# An antibody against an Rrf2 family transcriptional regulator

The surface covered by this antibody had two neighbouring parts. On one, a helix of the target, a bacterial Rrf2 family transcriptional regulator, presented greasy side chains beside charged ones and lay under the heavy chain. On the other, short strands and loops offered aromatic and polar groups, mostly to the light chain. Every structure and binding effect described here was predicted by computer, and none was measured in a laboratory.

Target sequence: MKISRASDYAIRGLVYMAKKPAGSICFVKDIAKNTDSPASFMSKIFQSLAKSGLVHSFIGTKGGFTFNIPPENITIKMIVEIIDGPVVLNRCVVNKSSCRNVGNCDVHFMWADIQKMLTKALSSYSIADFASNTHKNKLSEYDLNFS

Starting antibody variable domains: VH: DVQLQESGPSLVKPSQTLSLTCSVTGDSITSGIWSWIRKFPGNRLEYMGYVFLFGSTYYNPSLKSRISITRDTSKNQYYLDLNSVTTEDTATYYCANYPFDYWGQGTLVTVSA VL: DIVLTQSPATLSVTPGNSVSLSCRASQSVSFHLHWYQQKSHESPRLLIKYASELESGIPSRFSGSGSGTDFTLSINSVETEDFGMYFCQQTFSANSTFGGGTKLEIK

Backbone model:
Amino acid sequence: MKISRASDYAIRGLVYMAKKPAGSICFVKDIAKNTDSPASFMSKIFQSLAKSGLVHSFIGTKGGFTFNIPPENITIKMIVEIIDGPVVLNRCVVNKSSCRNVGNCDVHFMWADIQKMLTKALSSYSIADFASNTHKNKLSEYDLNFS
Amino acid sequence: DVQLQESGPSLVKPSQTLSLTCSVTGDSITSGIWSWIRKFPGNRLEYMGYVFLFGSTYYNPSLKSRISITRDTSKNQYYLDLNSVTTEDTATYYCANYPFDYWGQGTLVTVSA
Amino acid sequence: DIVLTQSPATLSVTPGNSVSLSCRASQSVSFHLHWYQQKSHESPRLLIKYASELESGIPSRFSGSGSGTDFTLSINSVETEDFGMYFCQQTFSANSTFGGGTKLEIK
């Protein structure tokens, strides 16, 4: 599973909005400028976010958006699901008929458990968490080594 | 046009679980935010919570230990379960989308011994 | 929780006159305040969203104003079908809340 570029920019755009005074109307050109994203790309992302109900698009303003769901209730899981669809590790977890060995698959429960952990992890972060800068001090607590 | 309709029992005994169904037509419940709201005797409205997209939920903190909102996308239905009810849970229960353009007709649920 | 206080509790008016209904929030909700009408034995009906945006299909005699903590629903030239309960709702905080309502009745 891979988080799309669109989901990454959606998260960045919503964090930018959450740093503004609560209830602000933000224009897509400003969001795109402050997240180093093409305005047309950000516009398509925010249209999807508005269609989902996460933000409200104002009639009579081009690109003006406000939170429809408070940022403390917007989890990373919600954003990824709007942009990329259901968060799933493989077809066996979602659709038992897609797995040739569902009835006899010794590892099916393992994938279900990992799926549950991933879902829980993505649900543990809200947009508000990143807007308050409280996470800046937490990055130094992680020593990740990727090869 | 979107239409919502509540269904379930009108009478529930104390300590039991109140279970309601909202049937949605005219839109997919995987498109948007789907809520439960109740109105007590005396016209007080209370927002209970929602289910979003693929199962993300929000619950009113006053109900958090007792409430569950779930969905069945194949039936285009979402559900309310409220555990351990008391007479204080007697109310008219509404299903509604968020931010509440469309409401069901409401169903009165009485909690009585 | 953000408490919404609606006043007056009951408002008596002769059809043809104009009225204003008040909703005051215990803290700022910016413009995330919505107005509903509910008649006897009916579901709530959205009138105004985001303080001032008239919902599609709602008569133009309804209007909303305000921001922050003080909000007003105005009905210009009240008609007989306008009598009933009016509620405000905030969606600014995670725990959305409703006002206690104003009953609009014939004088």
């Amino acid at each position: 599973m891979k988080i799309s570029r669109a989901s990454d920019y959606a998260i960045r755009g919503l964090v930018y909005m959450a740093k503004k005074p609560a209830g602000s109307i933000c224009f897509v050109k400003d969001i795109a400028k402050n997240t180093d994203s093409p305005a047309s790309f950000m516009s398509k992302i925010f249209q999807s976010l508005a269609k989902s109900g996460l933000v409200h698009s104002f009639i009579g303003t081009k690109g003006g958006f406000t939170f429809n769901i408070p940022p403390e209730n917007i989890t990373i899981k919600m954003i990824v699901e709007i942009i990329d669809g259901p968060v799933v590790l493989n077809r066996c977890v979602v659709n038992k008929s897609s797995c040739r060995n569902v009835g006899n698959c010794d590892v099916h429960f393992m994938w279900a458990d990992i799926q549950k952990m991933l879902t829980k992890a993505l649900s543990s972060y809200s947009i508000a968490d990143f807007a308050s800068n409280t996470h800046k001090n937490k990055l130094s607590e992680y020593d990740l080594n990727f090869s | 046009d979107v239409q919502l309709q509540e269904s379930g029992p009108s009478l529930v005994k104390p300590s039991q679980t109140l279970s309601l169904t909202c049937s949605v037509t005219g839109d997919s419940i995987t498109s948007g935010i789907w809520s439960w709201i109740r109105k007590f005797p005396g016209n007080r409205l209370e927002y209970m919570g929602y289910v979003f997209l693929f199962g993300s939920t929000y619950y009113n903190p006053s109900l958090k230990s007792r409430i569950s909102i779930t969905r069945d996308t194949s039936k285009n239905q979402y559900y309310l379960d409220l555990n351990s009810v008391t007479t204080e849970d007697t109310a008219t229960y509404y299903c509604a989308n968020y931010p509440f353009d469309y409401w069901g007709q409401g169903t009165l649920v009485t909690v009585s011994a | 929780d953000i408490v919404l206080t609606q006043s007056p509790a009951t408002l008596s008016v002769t059809p043809g006159n104009s009225v204003s209904l008040s909703c005051r929030a215990s803290q700022s909700v910016s413009f995330h305040l919505h107005w509903y009408q509910q008649k006897s034995h009916e579901s709530p009906r959205l009138l105004i969203k985001y303080a001032s945006e008239l919902e599609s299909g709602i008569p133009s005699r309804f209007s909303g104003s305000g921001s922050g903590t003080d909000f007003t629903l105005s009905i210009n030239s009240v008609e007989t079908e306008d009598f009933g309960m009016y509620f405000c709702q905030q969606t600014f905080s995670a725990n959305s809340t409703f006002g206690g309502g104003t009953k609009l009745e014939i004088k």

Residues are numbered sequentially along each chain, without an antibody numbering scheme. Each mutant was compared with the parent sequence, meaning the best design up to that point.

## The heavy-chain loops over the helix

We began at heavy-chain Phe54, in CDR-H2, which lay against the target's Glu81, Gly85 and Pro86. The mutation Phe54 to Tyr was predicted to be tolerated, with little change either way, and the parent sequence was kept. Tyrosine touched the same residues, suggesting that the ring did the work and the added hydroxyl mattered little.

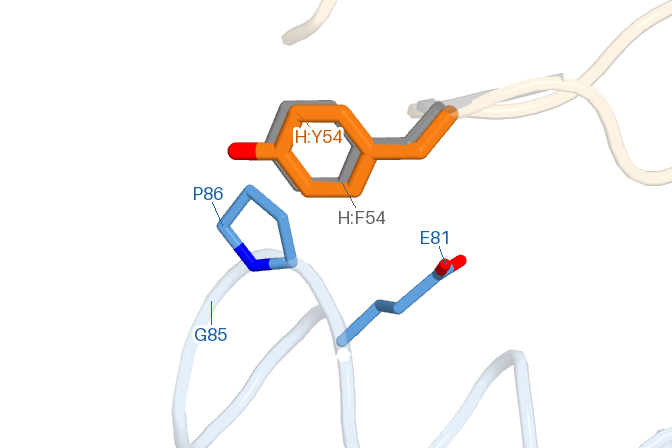
Heavy-chain Phe54 to Tyr beside target Glu81, Gly85 and Pro86, with the old side chain gray, the new one orange and target residues blue. In every panel, a dashed line is a polar contact in that particular model; the description keeps to bonds found in a majority of the models.

Heavy-chain Ile33, in CDR-H1, rested on target Gly53 and Ile69. Changing Ile33 to Asp was predicted to be severely damaging. The mutant could not be placed on the target with confidence, so its contacts were unknown. Plausibly, a carboxylate paid heavily for giving up water next to a nonpolar surface.

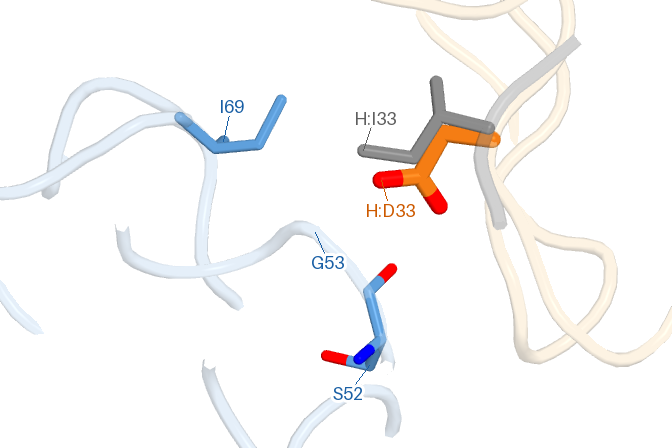
Heavy-chain Ile33 to Asp, laid onto the parent's pose, with target Ser52, Gly53 and Ile69.

Next came heavy-chain Phe52 to Asn, replacing a CDR-H2 ring that sat against target Ser52, Leu54, Met78 and Ile82. Predicted binding was far weaker, again without a reliable arrangement of the complex. A small polar amide was probably a poor cover for this largely hydrophobic patch.

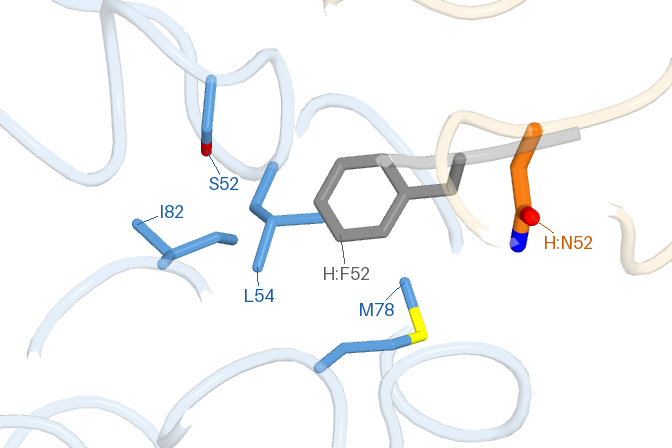
Heavy-chain Phe52 to Asn, with target Ser52, Leu54, Met78 and Ile82.

## Both chains and the rim of the site

One mutant combined heavy-chain Gly32 to Asp and Phe52 to Pro with light-chain Tyr50 to Phe and Phe92 to Trp. Gly32 had grazed target Ser52, and Phe52 had covered the hydrophobic patch. Tyr50 had lain on target His56 and Phe58 and hydrogen-bonded to Asn68, while Phe92 had touched Ala22. Together the mutations were predicted to be highly damaging, and no trustworthy complex emerged. Losing the Phe52 ring was a reasonable suspect, though the four effects could not be separated.

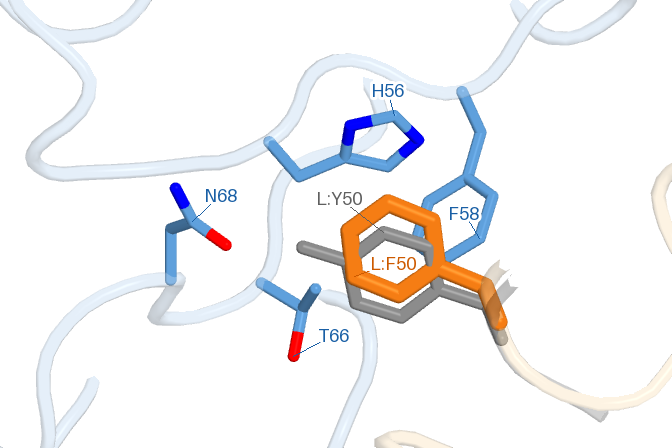
Light-chain Tyr50 to Phe, laid onto the parent's pose, with target His56, Phe58, Thr66 and Asn68.

In CDR-L3, light-chain Ala94 only brushed target Pro70 and Asn73. With Ala94 to Tyr, predicted binding was weaker. The new ring reached Pro70 and Glu72, and hydrogen bonds appeared elsewhere, to the backbone of target Ser52 and Gly23. However, heavy-chain Leu53 lost its packing on Glu81, heavy-chain Tyr98 on Ile69, and light-chain Phe31 on Thr66. Bulk at the rim may have shifted the whole antibody.

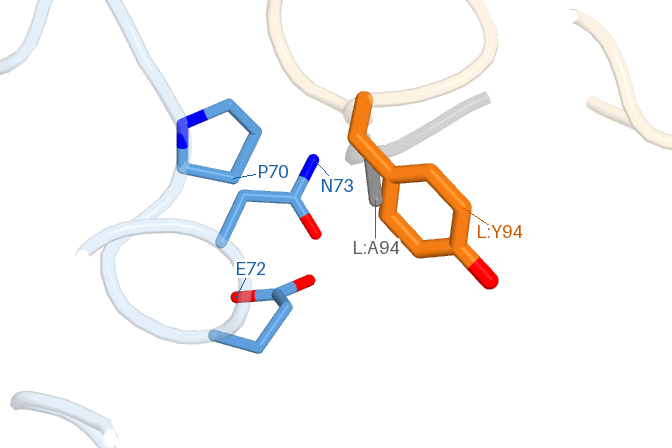
Light-chain Ala94 to Tyr, with target Pro70, Glu72 and Asn73.

## The helix and its charged edge

Heavy-chain Ser56 to Asp was paired with heavy-chain Tyr98 to Ser. Ser56, in CDR-H2, had made only glancing contact with target Lys77, Met78 and Glu81. Tyr98, in CDR-H3, had packed against Asn68 and Ile69 and hydrogen-bonded to the Asn68 backbone. The pair was predicted to be advantageous, and this mutant became the parent sequence.

Asp56 formed a salt bridge with Lys77 and leaned on Met78, although it also sat near the like charge of Glu81. Ser98 made no lasting contact, while heavy-chain Phe52 now reached Ile69. The salt bridge was an attractive explanation, but neither mutation was tested alone.

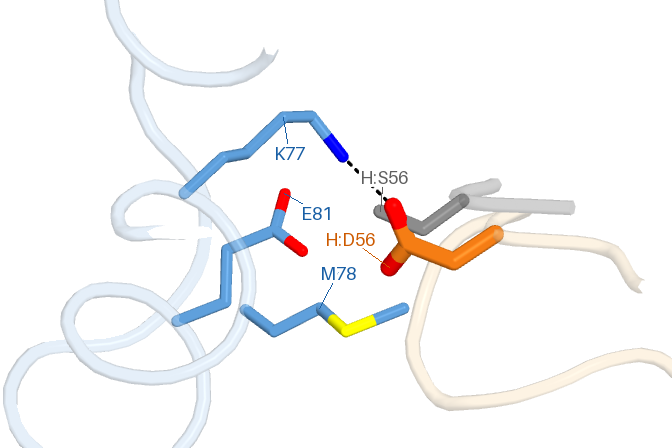
Heavy-chain Ser56 to Asp, with target Lys77, Met78 and Glu81.

In this parent, heavy-chain Phe52 spanned target Ser52, Leu54, Ile69, Met78 and Ile82. Phe52 to Met was predicted to be damaging. Methionine held only Leu54 and Met78, and light-chain Ser30 lost its hold on target Gly23, despite some new packing elsewhere. In this setting, a flexible chain apparently covered the patch less well than a broad ring.

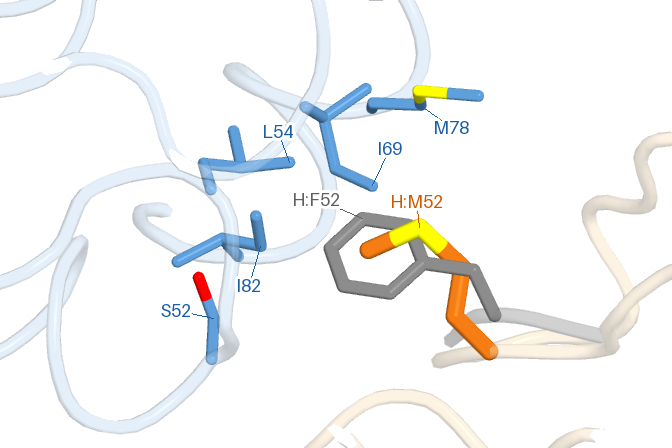
Heavy-chain Phe52 to Met, with target Ser52, Leu54, Ile69, Met78 and Ile82.

## The strands and loops

Heavy-chain Ile33 to Asn came with light-chain Phe31 to Leu, Glu53 to His and Ser93 to Lys. Ile33 had packed on target Ile69. The others had made only light contact: Phe31, by now displaced from its starting partners, with Lys62, Glu53 with His56 and Phe58, and Ser93 with Pro70. Predicted binding came out weaker.

Leu31 found target Ile25, but Asn33 scarcely reached Ile69, His53 had no stable partner, and Lys93 merely skimmed Pro70 and Glu72. A cost for polarity at heavy-chain position 33 would fit the earlier aspartate, although the blame could not be assigned.

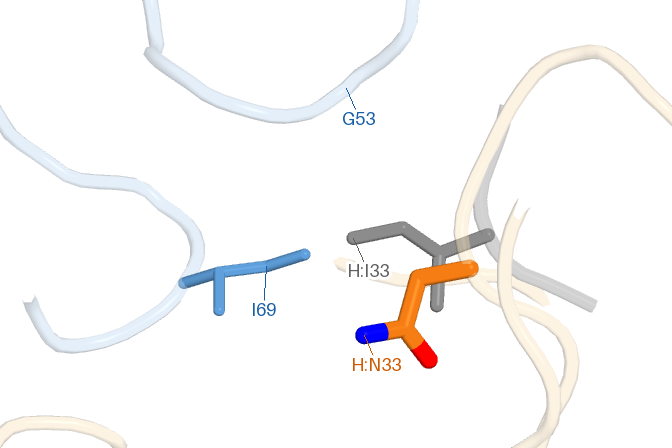
Heavy-chain Ile33 to Asn, with target Gly53 and Ile69.

Light-chain Phe31 to Ile then changed only that CDR-L1 residue, whose ring just grazed target Lys62. This mutation was predicted to be advantageous and was carried into the parent sequence. Isoleucine settled against Ile25 and Phe58. The compact, branched side chain probably fitted a hydrophobic spot that the ring was no longer using.

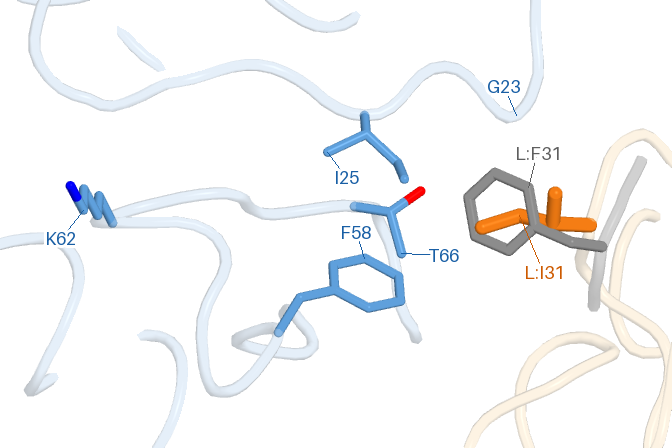
Light-chain Phe31 to Ile, with target Gly23, Ile25, Phe58, Lys62 and Thr66.

## Across the two faces

The next mutant carried heavy-chain Leu53 to Gly, Phe54 to Tyr and Pro99 to Gly, plus light-chain Tyr50 to Phe. Leu53 had rested on target Met78 and Ile82, Phe54 on Glu81 and Pro86, and Pro99 lightly on Asn68. Tyr50 had covered His56, Phe58 and Thr66 while hydrogen-bonding to Asn68. Predicted binding was stronger, and all four mutations entered the parent sequence.

Both new rings kept their predecessors' packing, though the bond to Asn68 was gone, and neither glycine made steady contact. Heavy-chain Tyr50 gained target Ile69 as heavy-chain Ile33 lost it, and CDR-H1 gave up hydrogen bonds to the backbone of Lys51 and Ser52. These contacts did not explain the improvement.

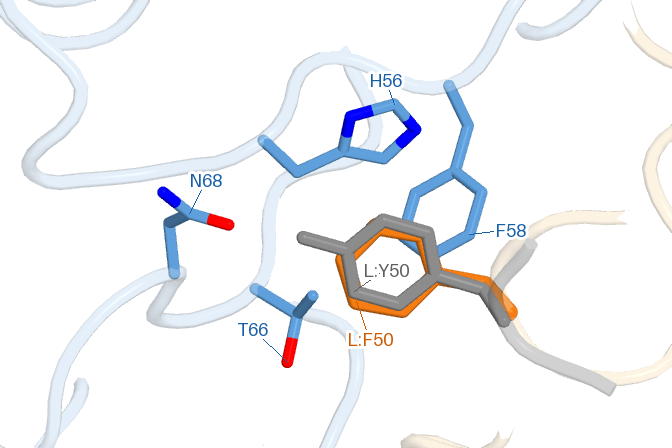
Light-chain Tyr50 to Phe, with target His56, Phe58, Thr66 and Asn68.

We then saw heavy-chain Phe52 to Asn, Asp56 to Ser and Asp101 to Glu, together with light-chain His32 to Gln. Phe52 had packed on target Met78 and Ile82, Asp56 had paired with Lys77, and Asp101 had no regular partner. His32 had touched Gly23 and Thr66, hydrogen-bonding to the latter. The combination was predicted to be very damaging, leaving no dependable model of the complex. Asn52 had been enough for a similar result before, so little could be learned about the other mutations.

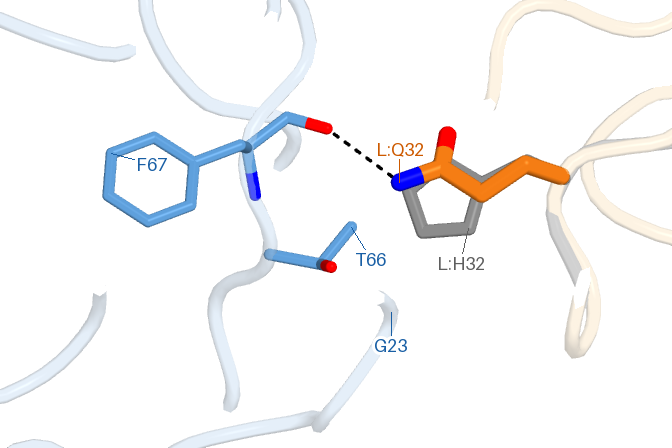
Light-chain His32 to Gln, with target Gly23, Thr66 and Phe67.

Another mutant joined heavy-chain Ser31 to Thr, Tyr54 to Gln and Ser98 to Gly with light-chain His32 to Asp. Ser31 had brushed target Lys51 and Ser52, and Ser98 had brushed Gly53 and Asn68. Tyr54 had lain on Glu81 and Pro86, and His32 had held Gly23 and Thr66. Predicted binding was much weaker.

Gln54 kept Glu81 but lost Pro86, Gly98 barely met Asn68, and Thr31 and Asp32 had no steady contacts. Light-chain Ser30 also lost its hydrogen bond to the Gly23 backbone. Removing a ring from each face may have outweighed the heavy-chain contacts gained with target Ser52, Leu54 and Ile69.

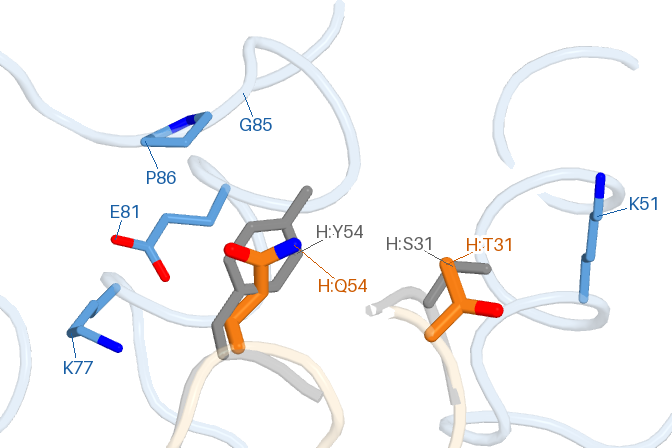
Heavy-chain Tyr54 to Gln and Ser31 to Thr, with target Lys51, Lys77, Glu81, Gly85 and Pro86.

## CDR-H2 and the helix

Heavy-chain Phe52 to Met was tried again, in a parent whose ring packed on target Met78 and Ile82. This time it was predicted to be tolerated, with no clear gain, and the parent sequence stayed. Methionine touched Leu54 and Met78, and heavy-chain Ile33 recovered Ile69. Perhaps the ring now covered less of the patch, leaving less to lose.

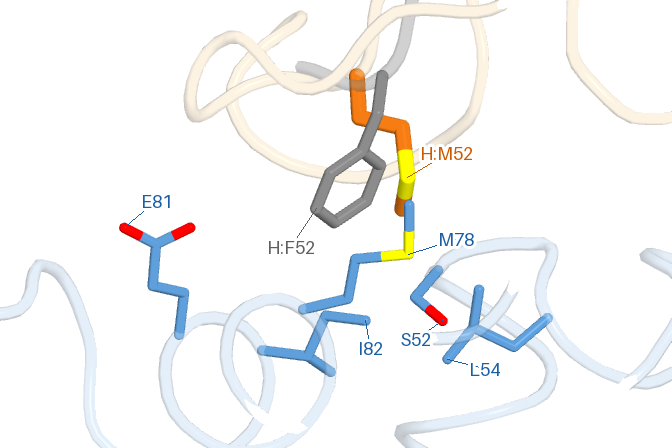
Heavy-chain Phe52 to Met, with target Ser52, Leu54, Met78, Glu81 and Ile82.

A further mutant combined heavy-chain Phe52 to Asn, Tyr54 to Glu, Asp56 to Thr and Ser98 to Tyr. The old residues had provided, respectively, packing on target Met78 and Ile82, packing on Glu81 and Pro86, the Lys77 salt bridge, and slight contact with Gly53 and Asn68. For this set, predicted binding was far weaker.

Glu54 took over the bridge to Lys77, close to the like-charged Glu81, and Tyr98 packed on Asn68 and Ile69. Asn52 and Thr56 hardly touched Met78. A relocated salt bridge apparently could not make up for the lost hydrophobic cover.

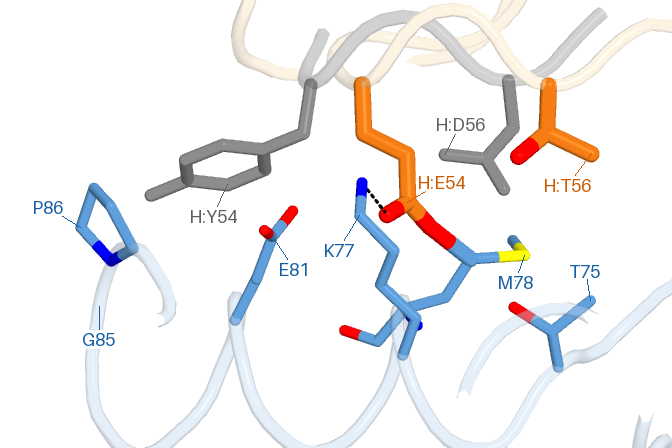
Heavy-chain Tyr54 to Glu and Asp56 to Thr, with target Thr75, Lys77, Met78, Glu81, Gly85 and Pro86.

## The whole interface

The best design carried heavy-chain Leu53 to Gly, Phe54 to Tyr, Ser56 to Asp, Tyr98 to Ser and Pro99 to Gly, with light-chain Phe31 to Ile and Tyr50 to Phe. Its predicted binding was far stronger than the starting antibody's, and its interface was modelled with confidence.

Best design: VH: DVQLQESGPSLVKPSQTLSLTCSVTGDSITSGIWSWIRKFPGNRLEYMGYVFGYGDTYYNPSLKSRISITRDTSKNQYYLDLNSVTTEDTATYYCANSGFDYWGQGTLVTVSA VL: DIVLTQSPATLSVTPGNSVSLSCRASQSVSIHLHWYQQKSHESPRLLIKFASELESGIPSRFSGSGSGTDFTLSINSVETEDFGMYFCQQTFSANSTFGGGTKLEIK

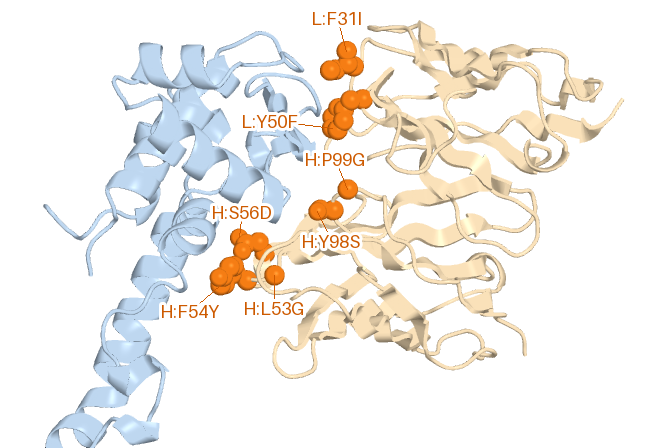
The whole final complex, with the target pale blue, the antibody pale orange and side chains that differ from the start as orange spheres.

On the helical face, the predictions favored hydrophobic cover for target Met78 and Ile82 from heavy-chain position 52, where phenylalanine was dependable and methionine depended on context. They also favored a nonpolar heavy-chain residue 33 near Gly53 and Ile69, and an aromatic ring at heavy-chain 54 against Glu81 and Pro86. Heavy-chain Asp56 beside Lys77 belonged to a favorable pair with Ser98.

On the other face, the clearest preference was for light-chain Ile31 against target Ile25 and Phe58. The best design also kept a ring at light-chain 50 over His56, Phe58 and Thr66, where no hydroxyl was required, and light-chain His32 bonded to Thr66, though neither position was tested alone. The predictions argued against small polar or charged residues at heavy-chain 33 and 52, and against a bulky ring at light-chain 94.